The target is the bacterial large ribosomal subunit protein bL17.

Target sequence: MRHKVKRKKLNMQRDHRKALLRNLATSIILFENVKTTSAKAKQVRPIVERLITKAKTKDTVTAIRQIERVVFDDKAGKKLIEVLKDRYKDRPGGYTRIIKLGHRAGDAAEMVQIQLV

Starting minibinder sequence: GPETESERLQREFIDKLYEQYKELFEDDPELYEELEEAYRRAKEDADLTEFIDALFDLMERLR

Predicted starting complex, target first:
């Protein structure tokens, strides 16, 4: 019983953490240049890269459907299909760059800037 | 000066996230107060990622 209650709460936290990573990916698509921790950037980078790959390589209906499962903002989804697909049409991969910014005060977390190329 | 388009969009998204997450913290007054402060600061700064980072930290402190 205690294990089931603890696991249910951890599952809910994991689901919300996953949603936060998807919102971070959405912000990178919208704003193209975002400061975050190195750890979060490494976790979000493959999400952003896969979104751009889907926009480029899938038929439009499939791409929209798969993108809508990840991004929670209509403007970001439209930008992927209408702008970023064409921007990266001749680029085979590597649509993001991570620039080290040093460590923040307090917890000394390594900060980076993650950008669309 | 006037609000930029980027600042407006970031504030709108911050509001959406606040509404999405606020109920998770309603049973913990200390974490709820910190959520409210993070929300106010992020809105003032028009910085969505600041709020997302704050939400990550608050989520790890949930009991």

All structures and binding effects described here are computed rather than measured, and may be mistaken.

## Mutant 1

With T49I, L55I, F56V and R63K together, predicted binding is much weaker. In the parent, the binder's third helix sets Thr49 against target Val34, Leu55 against Leu20, and Phe56 among Arg17, Leu20, Leu21 and Lys40. The mutant cannot be placed reliably. Valine may be too small to fill the phenylalanine's site, although no replacement is tested alone.

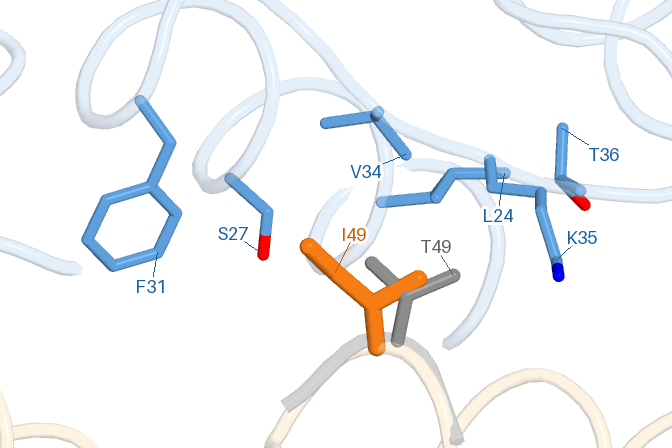
T49I near target Val34 and Thr36, with the old side chain gray, the new one orange and target residues blue. Dashes in these pictures mark polar contacts in a single prediction; a bond that most other predictions lack is treated as absent in the text.

## Mutant 2

L24N makes computed binding go down. Leu24, on the binder's first helix, lies against target Met12 and His16, and the asparagine mutant has no dependable bound structure. A polar amide is probably a poor substitute for leucine against these side chains.

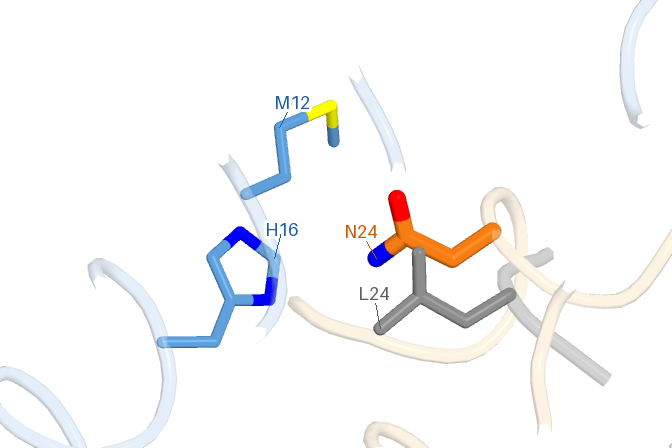
L24N beside target Met12 and His16.

## Mutant 3

R63M leaves the modelled interaction essentially unchanged. The binder's terminal arginine only grazes target Lys9 and Gln13, whereas methionine settles against Leu10 and Gln13. The closer contact brings no evident benefit, and the parent is retained.

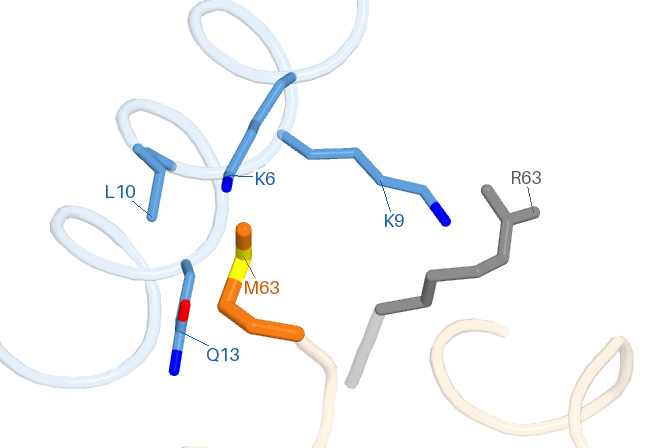
R63M with target Lys9, Leu10 and Gln13.

## Mutant 4

The combination of T49Y, D53L, L55V and F56L is predicted to destabilize the complex greatly. All four lie on the binding face of the third helix, where the parent's Asp53 hydrogen-bonds to target Thr36. No trustworthy arrangement emerges for the mutant. Shrinking binder residues 55 and 56 may loosen the fit around target Leu20, but the cause is not isolated.

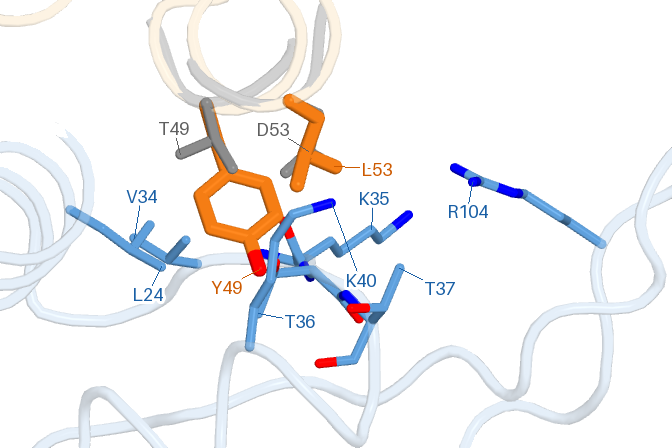
T49Y and D53L overlaid on the parent's pose, near target Val34, Thr36 and Lys40.

## Mutant 5

The mutant carrying F13G and D57Y is expected to be a weaker binder. The parent's Phe13 rests against target Asn23, Thr26 and Leu30, while its Asp57 only brushes Lys40. The new contacts are uncertain. Glycine offers no side chain and tends to loosen helices, which could explain the loss, though the tyrosine may contribute.

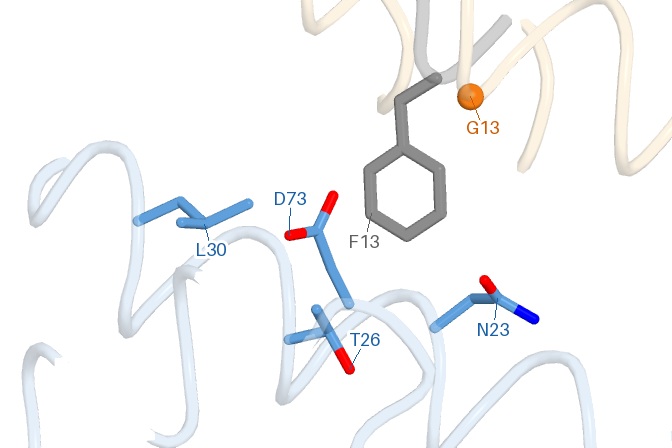
F13G with target Asn23, Thr26 and Leu30.

## Mutant 6

Computed binding falls sharply with S6W, D53S, F56Y and R63W. The tryptophans replace binder residues that scarcely reach the target, while the serine and tyrosine alter established contacts around target Thr36, Leu20 and Leu21. A hydroxyl may be costly to bury beside those leucines, but without a reliable structure this remains conjecture.

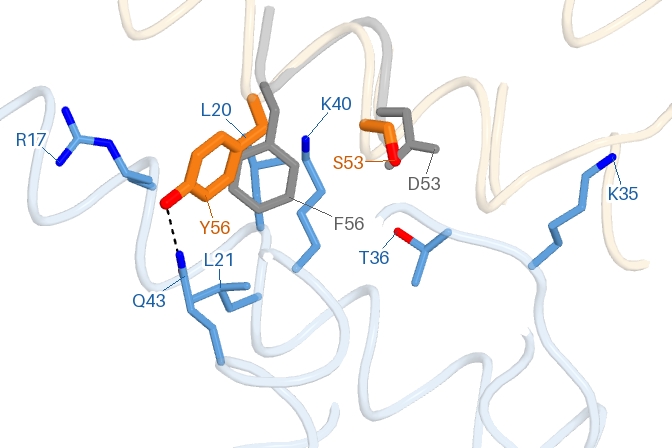
F56Y and D53S among target Leu20, Leu21, Thr36 and Lys40.

## Mutant 7

When Y18F is paired with M59K, the modelled interaction gets much weaker. The parent's Tyr18 has no lasting target contact, whereas its Met59 lies against target Gln13 and His16. The mutant's position is unresolved. Placing a positive lysine near target Arg17 is a plausible cause, though an effect of Y18F on the binder's fold is not excluded.

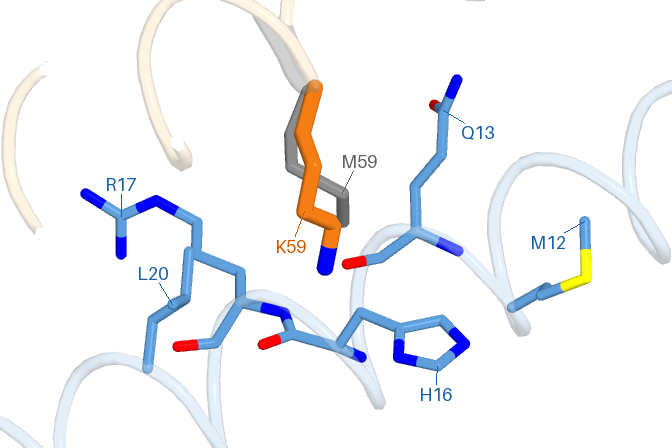
M59K overlaid on the parent's pose, near target Gln13, His16 and Arg17.

## Mutant 8

E60D makes computed binding go up. Binder Glu60 hardly reaches target Arg17, but aspartate forms a salt bridge with it. Since the charge is unchanged, the shorter side chain presumably positions its carboxylate better. This mutant becomes the parent.

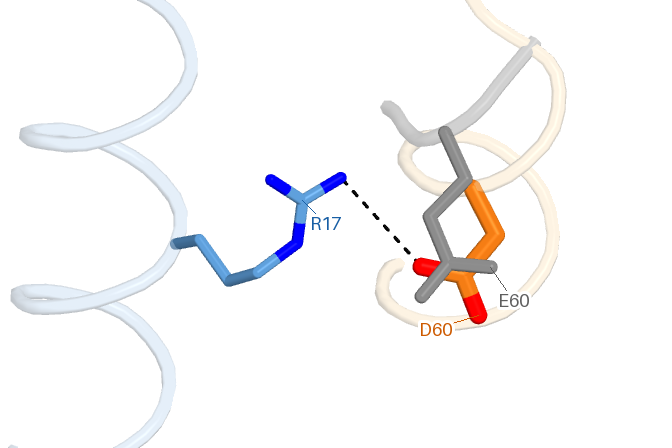
E60D beside target Arg17.

## Mutant 9

Predicted binding is weaker with S6N, K16I, L17M and L62A. Isoleucine loses the salt bridge from binder Lys16 to target Asp73 and its hydrogen bond to the Phe72 backbone, and alanine largely withdraws from target Gln13. Binder Met17 preserves the contact with Asn23, while Asn6 gains one with target Phe31 and Asp53 pairs with target Arg104. These mixed changes single out no replacement.

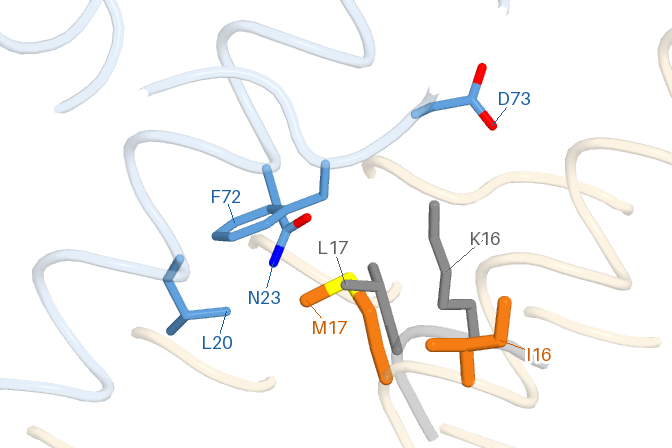
L17M and K16I with target Asn23, Phe72 and Asp73.

## Mutant 10

Together, Q10L, L17F, F56L and D57N are predicted to destabilize the complex severely. In the parent, Gln10 meets target Phe31, Leu17 meets Asn23, and Asp57 forms a salt bridge with Arg104, albeit near the like charge of target Asp107. The mutant has no credible pose. Losing that bridge or the binder's Phe56 ring could matter, as could the first-helix replacements.

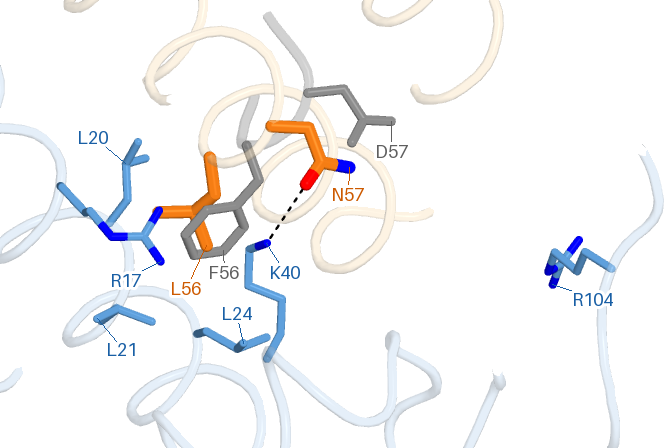
F56L and D57N near target Leu20, Leu21, Lys40 and Arg104.

## Mutant 11

A much weaker binder is expected from L9M, F13Y, L17E and R63L. The first three alter a stretch of the first helix that covers target Asn23, Leu30 and Phe31, and the last changes a residue whose backbone bonds to target Gln13. The new contacts cannot be assigned, but partly burying a charge in place of binder Leu17 is one likely penalty.

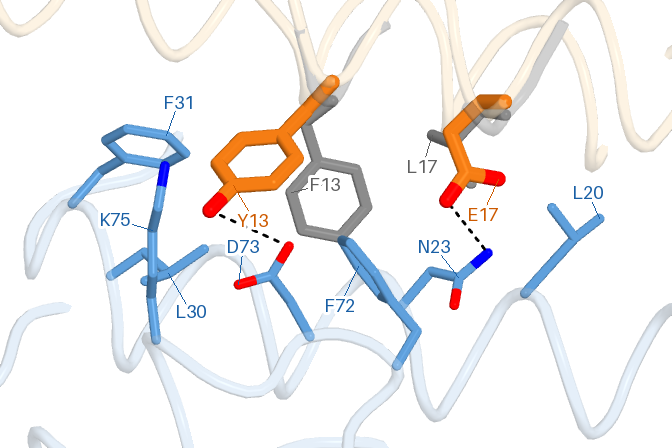
F13Y and L17E with target Leu20, Asn23 and Leu30.

## Mutant 12

With M59L, computed binding stays about level. Binder Met59 contacts target His16 and Arg17, whereas leucine contacts His16 and Leu20, and its backbone hydrogen bond moves from target Arg17 to Gln13. Binder Asp53 and Leu62 also lose contacts. Either nonpolar side chain seems acceptable here, and the parent keeps methionine.

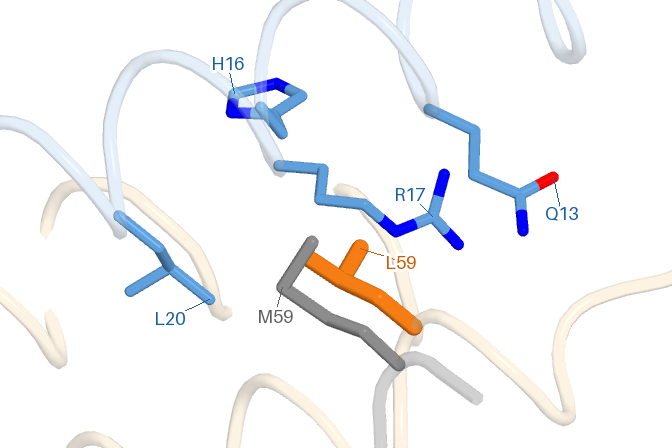
M59L among target Gln13, His16, Arg17 and Leu20.

## Mutant 13

When F13Q is paired with Y21F, the modelled interaction gets much stronger. The binder's new Gln13 hydrogen-bonds to target Asn23 and lies against Phe72. Its Phe21 gives up tyrosine's hydrogen bonds to the target backbone but stays against His16 and Leu20. Nearby, binder Leu9 shifts onto target Leu30 and Phe72, Glu5 gains a salt bridge with target Lys75, and Lys16 loses its bridge with target Asp73.

An amide partner may suit Asn23 better than a ring does, although the two replacements cannot be credited separately. Both are carried forward.

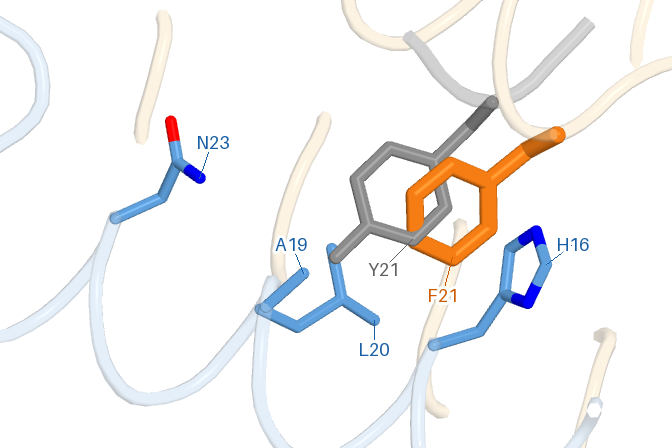
Y21F beside target His16, Ala19 and Leu20.

## Mutant 14

The combination of K16Q, T49V, E50Q and D53L is predicted to stabilize the complex. Binder positions 16 and 50 have no persistent target contact before or after. Val49 keeps threonine's contact with target Val34 and adds target Leu24, while Leu53 stays against Thr36 without aspartate's hydrogen bond. This patch may prefer nonpolar partners, though the individual effects are unknown. All four replacements enter the parent.

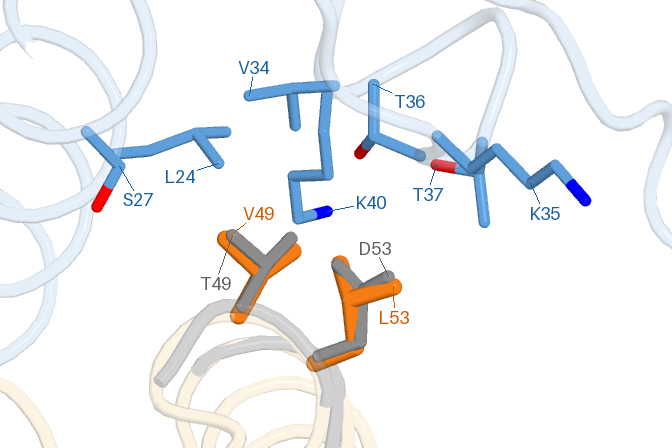
T49V and D53L with target Leu24, Val34 and Thr36.

## Mutant 15

Computed binding drops steeply with Q10I, Q20M, L62Y and R63M. Binder Ile10 still meets target Phe31, Met20 adds contact with His16 and Ala19, Tyr62 leaves target Gln13 to hydrogen-bond with Lys9, and Met63 remains peripheral. These local contacts do not explain the decline. It may reflect losses elsewhere, as binder Leu9 leaves target Leu30 and Phe72, and Met59 loses its backbone bond to target Arg17.

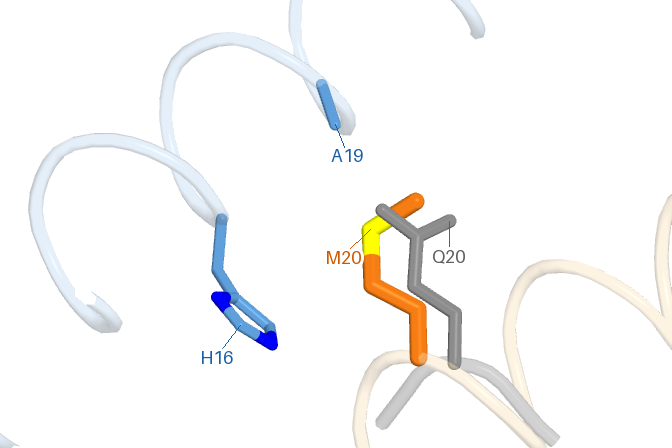
Q20M beside target His16 and Ala19.

## Mutant 16

With Q10D alone, predicted binding is much weaker. The parent's Gln10 lies against target Phe31, and the mutant yields no reliable complex. Aspartate is shorter, charged and less favorable in a helix, so it probably makes a poor neighbor for this aromatic ring.

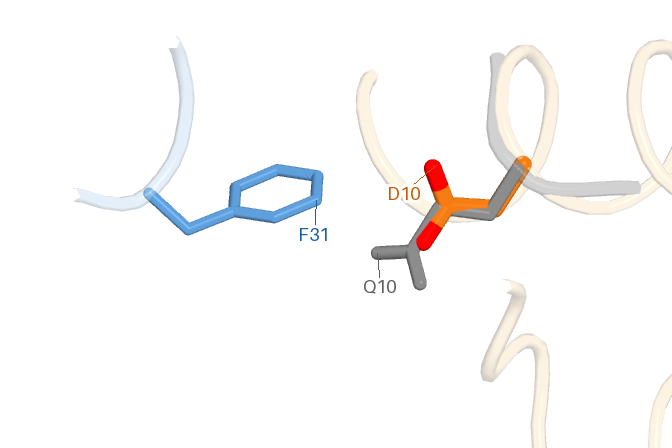
Q10D overlaid on the parent's pose, beside target Phe31.

## The resulting design

The best design is mutant 14, which carries F13Q, K16Q, Y21F, T49V, E50Q, D53L and E60D and is expected to be a much stronger binder than the starting sequence.

Final sequence: GPETESERLQREQIDQLYEQFKELFEDDPELYEELEEAYRRAKEDADLVQFILALFDLMDRLR

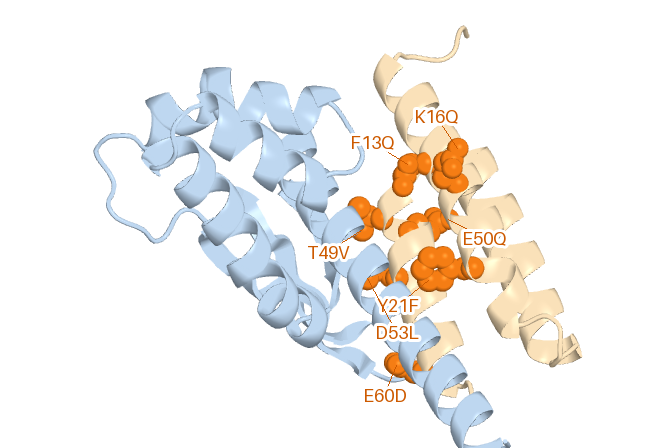
The whole final complex, with the target pale blue, the binder pale orange and side chains that differ from the start as orange spheres.

The predictions favor a binder that covers the target helix bearing His16, Leu20 and Asn23 with mostly nonpolar side chains from two helices. On the binder's first helix, these are Leu17, Phe21 and Leu24, with Leu9 reaching target Leu30 and Phe72. Glutamine is favored at binder position 13, where it bonds to target Asn23, and at position 10, against target Phe31. The third helix supplies Val49, Ile52, Leu53, Leu55, Phe56 and either methionine or leucine at 59. Around this surface, binder Glu5, Asp57 and Asp60 pair with target Lys75, Arg104 and Arg17, respectively. Of the retained replacements, only E60D shows its benefit in isolation.

The predictions most directly disfavor aspartate at binder position 10 and asparagine at 24. Evidence from combined replacements also argues, less firmly, against glycine at 13, glutamate at 17, lysine at 59, and exchanging Phe56 for valine, leucine or tyrosine.